# Reshaping a minibinder against a DUF4258 protein

The surface that this binder covered on the DUF4258 domain-containing protein of Salinibacter ruber was a patch of β-strands bordered by helices and loops. The strands presented tyrosines, small hydrophobic side chains and an arginine, while the border was largely polar and charged.

Target sequence: MTSVPYPDNIAYTAHAVQQMDQRGIAKNVVEKALANGEVIEEYETDEEARYLVHWNEEIQQYTRHIHVVAADQAHGRTVVITAYDPRSQADRWSNDFRTRVD

Starting sequence of the 91-residue minibinder: NIVNLKGLSKKTRKKIRKILKKILKILKKIKKADPGNEKLKEIVFYAEGLADAGMEFLEDIMDAAEEILEVVPDNKEIQKLAKKIVKLLNQ

Computed backbone of the complex, before any changes:
């Protein structure tokens, strides 16, 4: 899987909203990431698909990177579990922030 | 400054993940036995996502551990395990 399966039907956990607010990550940025980003890791669970999305965009003078942890729920709904800027953990990621180095 | 995102070793992060996975096994049994407990459903869903995604942000893990302590106050094993996560995050 390389694209988010249901990028247009998005819900957020209360925890995701709280952490996004603290990190200064707006919902519209996460929604761009889900619509346009790449699934870079997939996690098998007994109940629903869960995955990590990478997105980057050019903003004036720099590239913004966003990771979104999400799950598919019934009826084609994507639930955002958390979102972060992987540059805060740059030593754990490749230079393009798509591959773990540890 | 409650949680230092870069202050915990890789070894400590792995330890926290293992504890969280142990908590999740117990919580899933409790969830099945108490299907009307919506707060429990929500915290299990959230904590599973964190455990799968590789523990990238320690603030998320602290929030999950503190909520687990509130949602299952009567389970001594979970209380012990969740408190251990909180201690590791505050070292």

All structures and outcomes here were predictions of the interface and its quality, with no experiment behind them.

At the start, the binder's second helix and the following loop lay across the strands, and acidic residues on its third helix met target H15, Q19 and R23. Each variant was made from the best design so far, the incumbent, and compared with it. Target residues are labelled as such below; all others are the binder's.

## M55I

The modelled interface improved with M55I, and the variant became the incumbent. In the loop after the second helix, methionine had only grazed target R92, whereas isoleucine settled against target T82 and Y84. The shorter, branched side chain probably fitted the strand surface well enough to offset the loss of a salt bridge between E56 and target R100.

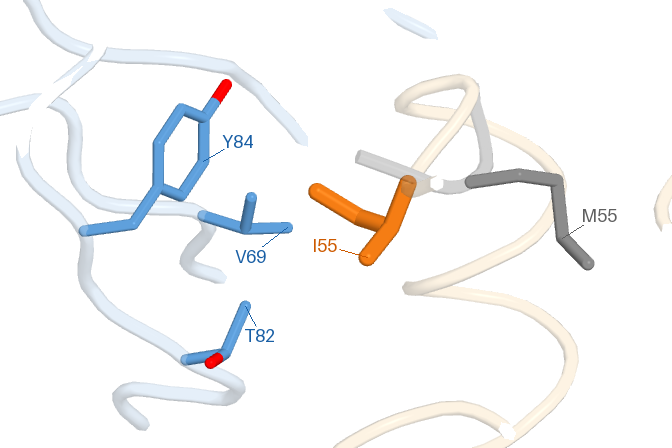
M55I, with the old side chain in gray, the new one in orange and target V69, T82 and Y84 in blue. Throughout, dashed lines are the polar contacts of just the one model drawn; the text goes by what most predictions agree on, which may be fewer bonds.

## V3L+G49S+D52L

Together, V3L+G49S+D52L were predicted to be helpful, and all were carried forward. In the second helix, S49 formed a hydrogen bond to target R50 and rested against target I81, both of which glycine had hardly reached. L52 traded aspartate's salt bridge with target R50 for packing against that residue, and stayed on target Y43. Position 3 made no lasting contact in either form. The binder also shifted on the target, and no single change could be credited.

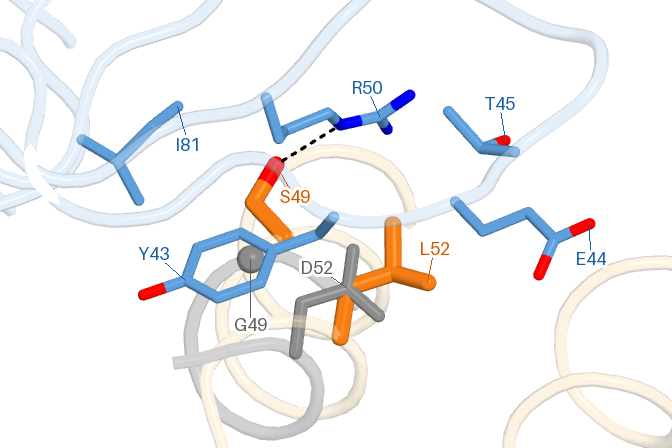
D52L and G49S beside target Y43, E44, T45, R50 and I81.

## D60Y

D60Y was predicted to be harmless, but brought no gain and was not kept. This third-helix position exchanged a hydrogen bond to target Q19 for one to target R23, plausibly an even trade.

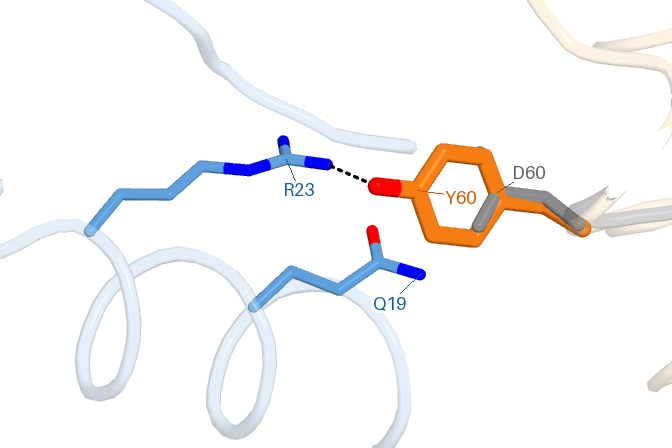
D60Y with target Q19 and R23.

## F45Y

With F45Y, the modelled interface deteriorated. From the second helix, phenylalanine had lain against target E48, R50, A71 and I81. Tyrosine hydrogen-bonded to target E48 and reached target T13, but left target A71. Elsewhere, L50 lost target I81, and D60 its hydrogen bond to target Q19. Accommodating a hydroxyl in this partly nonpolar site may have cost more than the new bond returned.

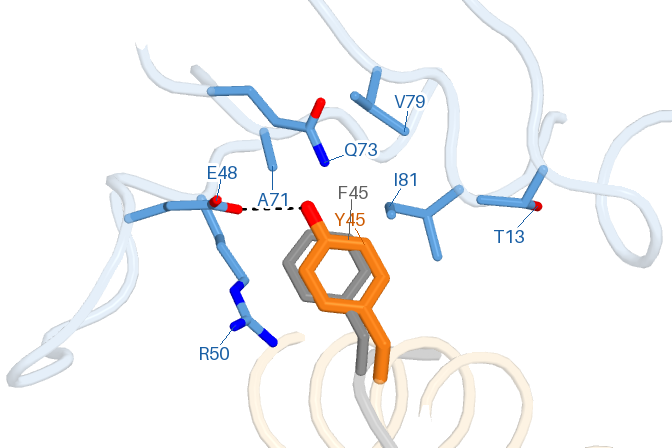
F45Y among target T13, E48, R50, A71, V79 and I81.

## L52I

L52I was predicted to be harmful. Like leucine, isoleucine contacted target Y43 and R50, but F45 came away from target E48 and A71. A new backbone hydrogen bond from E56 to target Q89 evidently did not compensate. Since the two side chains are isomers, shape was a likelier cause than hydrophobicity.

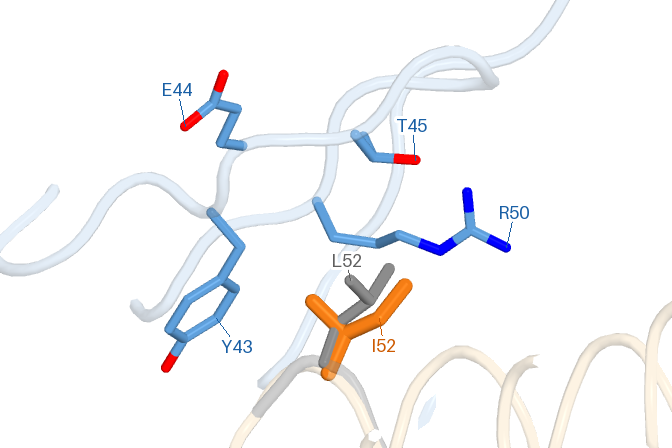
L52I near target Y43, E44, T45 and R50.

## R13K+S49Y+E56Q

The combination R13K+S49Y+E56Q made the modelled interface deteriorate. In the first helix, K13 still placed a positive charge near target R92. Y49 spread over target V69, I81 and T82 but gave up serine's hydrogen bond to target R50. In the loop, Q56 reached target Y84 and W93 but lacked glutamate's salt bridge to target R100.

Salt bridges from R17 to target D102 and from K31 to target E47 also disappeared. Lost polar pairing may have outweighed the added packing, though the changes could not be judged separately.

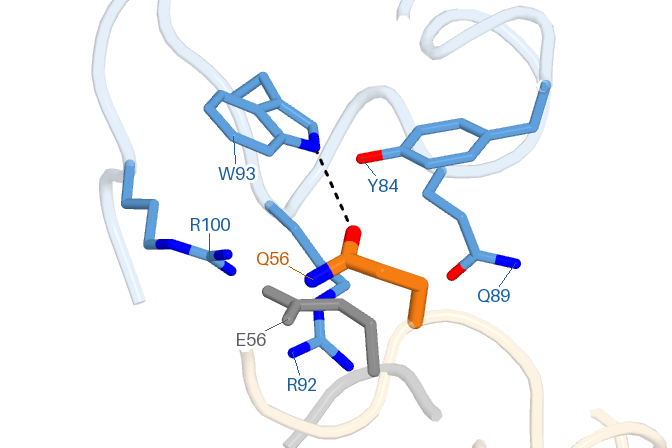
E56Q with target Y84, Q89, R92, W93 and R100.

## K10N

K10N left the modelled interface about the same, so the incumbent stayed. The first-helix lysine had leaned on target D102, which asparagine only brushed. This contact with the end of the target chain apparently mattered little.

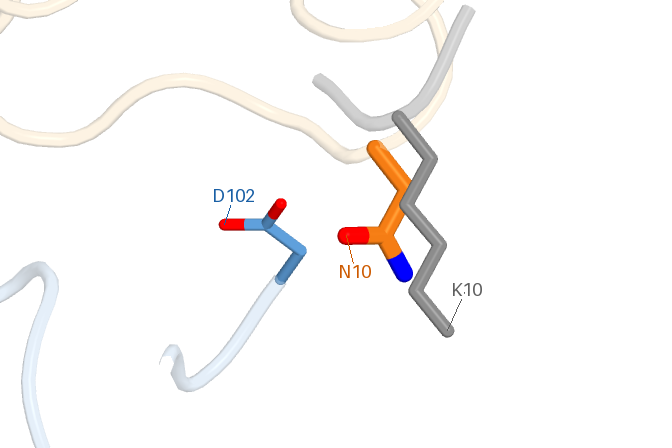
K10N next to target D102.

## K28N+Y46Q+F57M

The modelled interface deteriorated sharply under K28N+Y46Q+F57M. Y46, in the second helix, had lain against target H15 and I81 and hydrogen-bonded to target Q19; glutamine engaged target T13 instead. In the loop, M57 kept phenylalanine's contacts with target T82 and Y84 but missed target V69. In the first helix, N28 lost only a faint contact with target D46.

Hydrogen bonds from D60 to target Q19 and from E67 to target H15 went as well. Removing both aromatic rings was a plausible cause of the decline, but each change's share was unknown.

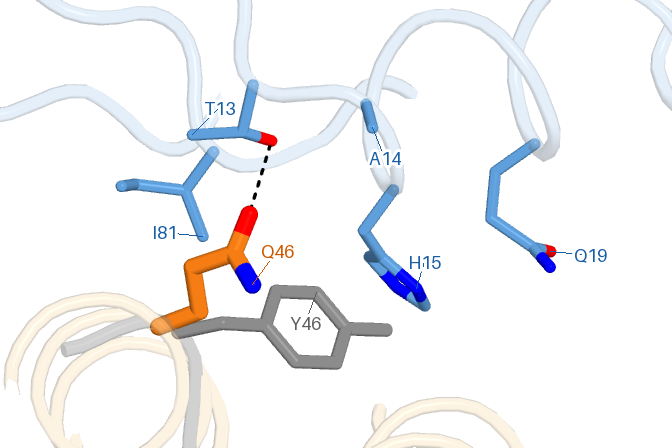
Y46Q beside target T13, A14, H15, Q19 and I81.

## L52F

The prediction for L52F was that it would be harmful. Phenylalanine retained leucine's contacts with target Y43 and R50 and added target T45, so the contacts alone did not explain the result. The ring may have been too bulky to sit comfortably.

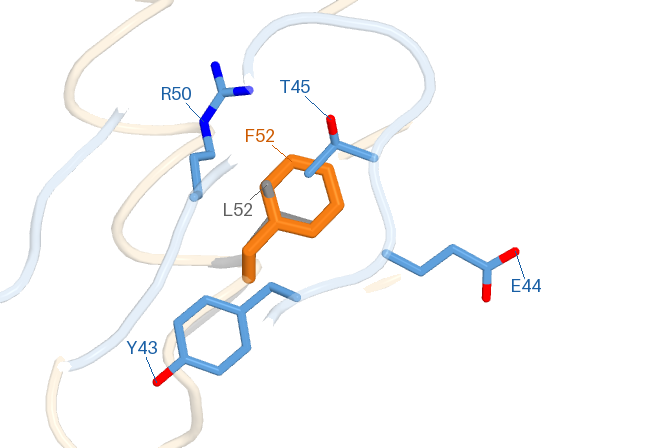
L52F with target Y43, E44, T45 and R50.

## F57V

F57V caused the modelled interface to deteriorate. Phenylalanine had spanned target V69, T82 and Y84, while valine reached only the last of these. E56 gained contacts with target Y84 and W93, but D60 lost its hydrogen bond to target Q19. This loop position seemed to need a side chain large enough to cover the strand surface.

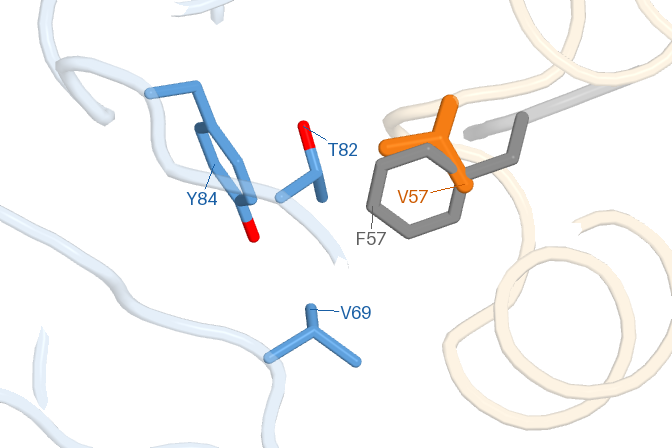
F57V facing target V69, T82 and Y84.

## L5Q+L50W+A53V

As a set, L5Q+L50W+A53V was predicted to be harmful. Loop position 5 lost its backbone hydrogen bond to target R92. In the second helix, W50 met target H15 in place of leucine's partners, target I81 and T82, while V53 preserved alanine's contacts. Y46 also lost target I81, and E67 its hydrogen bond to target H15. Tryptophan may have crowded these neighbours, although it was never tested alone.

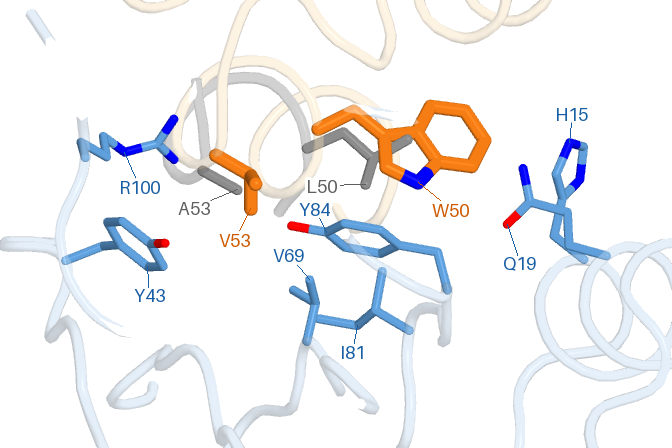
A53V and L50W among target H15, Y43, V69, I81 and R100.

## I43T

I43T came out as harmless in the prediction, and the incumbent was retained. Either side chain at this second-helix position merely skimmed target H15, leaving little to gain or lose at the interface.

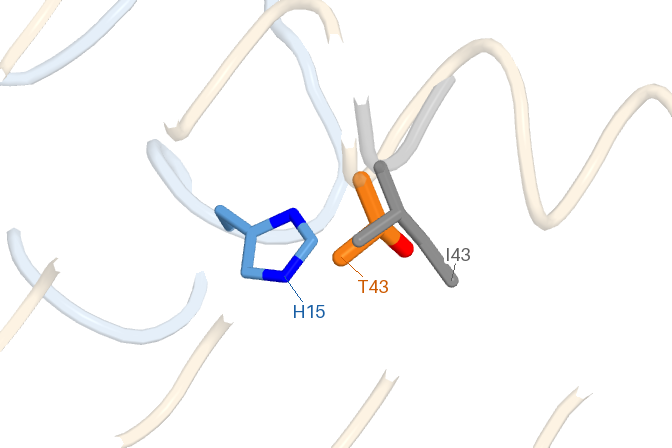
I43T near target H15.

## L52V

L52V improved the modelled interface and gave a new incumbent. Leucine had lain against target Y43 and R50; valine sat against target Y43 and T45, and the binder shifted. F45 regained target V79 and a backbone hydrogen bond to target R50, while binder E48 reached target T45 and was no longer close to the like-charged target E47.

These gains came at the cost of the salt bridge from R17 to target D102 and the contact of L50 with target I81. Valine's smaller size may have let the helix seat better. Branching near the backbone could not be the whole reason, since isoleucine shares that feature.

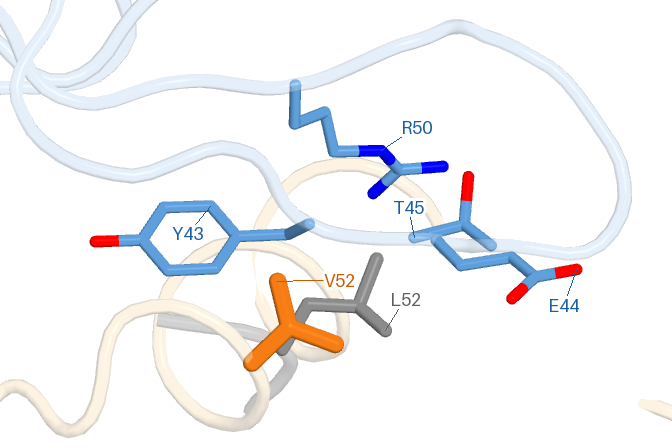
L52V beside target Y43, E44, T45 and R50.

## A53S

A53S was predicted to be harmful. Serine kept the contact with target Y43 and the backbone hydrogen bond to target R100, but lost alanine's contact with target V69. Further along, I55 left target Y84 and E59 left target Q19 and R23, although D63 gained a hydrogen bond to target Q18. A hydroxyl probably suited this small hydrophobic site poorly.

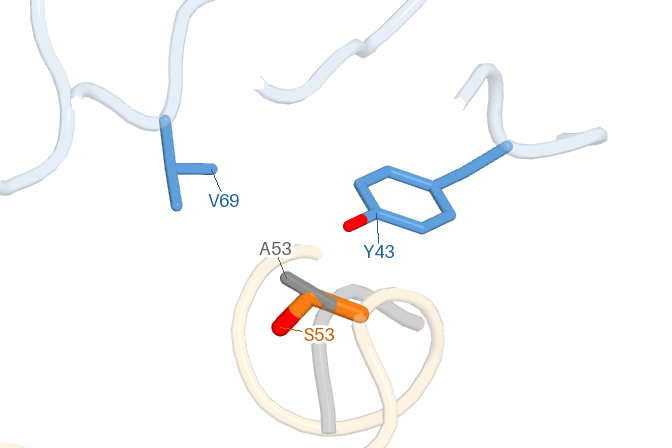
A53S with target Y43 and V69.

## R13H

The modelled interface held steady with R13H, which was not adopted. Arginine had made only glancing contact with target D91, and histidine had no consistent partner. K10 gained a contact with target R92, while G54 and E56 lost backbone hydrogen bonds to target R92 and Q89, respectively. The contacts did not show why those losses were tolerated.

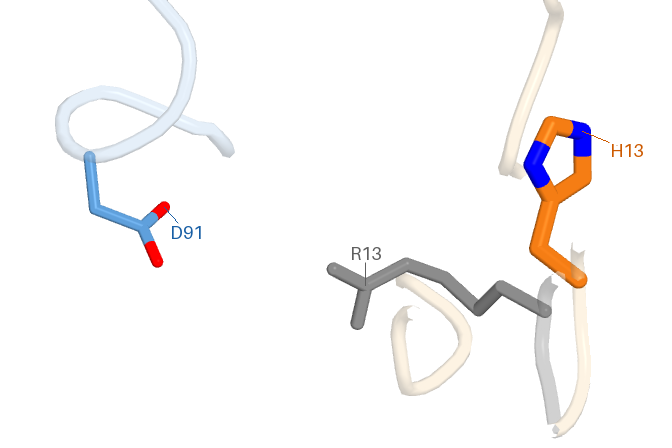
R13H near target D91.

## V52E

With V52E, the modelled interface deteriorated. Glutamate stayed against target Y43 and formed a salt bridge with target R50, but lost valine's contact with target T45. Binder E48 also left target T45, and F45 left target V79. Compact nonpolar packing appeared to be worth more here than a charge pair.

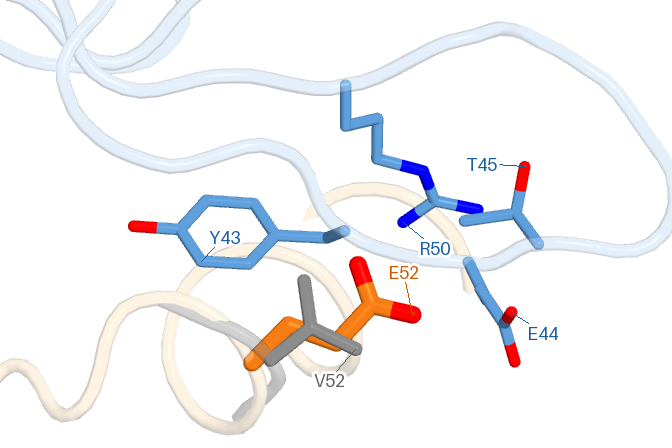
V52E beside target Y43, E44, T45 and R50.

## The design carrying V3L+G49S+D52V+M55I

The best design overall was the L52V variant, which differed from the start by V3L+G49S+D52V+M55I. Its modelled interface was greatly improved over the starting one and was predicted with confidence.

Final sequence: NILNLKGLSKKTRKKIRKILKKILKILKKIKKADPGNEKLKEIVFYAESLAVAGIEFLEDIMDAAEEILEVVPDNKEIQKLAKKIVKLLNQ

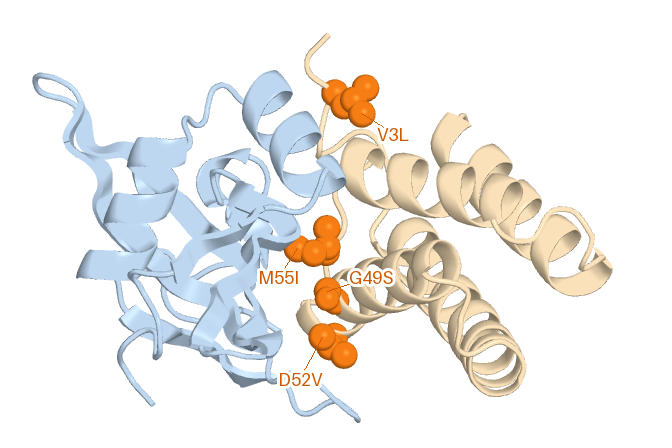
The whole final complex, with the target in pale blue, the binder in pale orange and side chains that differ from the start as orange spheres.

## What this target wants from a binder

The predictions favored an interface carried by the second helix and the following loop, with aromatic rings over the target's strands. Phenylalanine was preferred to tyrosine at position 45 and to valine at 57. Y46, against target H15 and I81, also seemed worth keeping, though it was changed only in combination.

Between the rings, the predictions favored compact side chains: valine at 52 against target Y43 and T45, alanine at 53 against target V69, and isoleucine at 55 against target Y84. Serine at 49, hydrogen-bonded to target R50, was supported only as part of a group. Around this core, the best model placed acidic residues by target H15, R23, R50 and R92, while peripheral positions 10, 13 and 43 tolerated the changes tried.

The predictions argued against larger or charged side chains at 52, added hydroxyls at 45 or 53 and, less certainly, large rings at 49 or 50. They favored a snug fit on the strands over an extra hydrogen bond or salt bridge that disturbed it.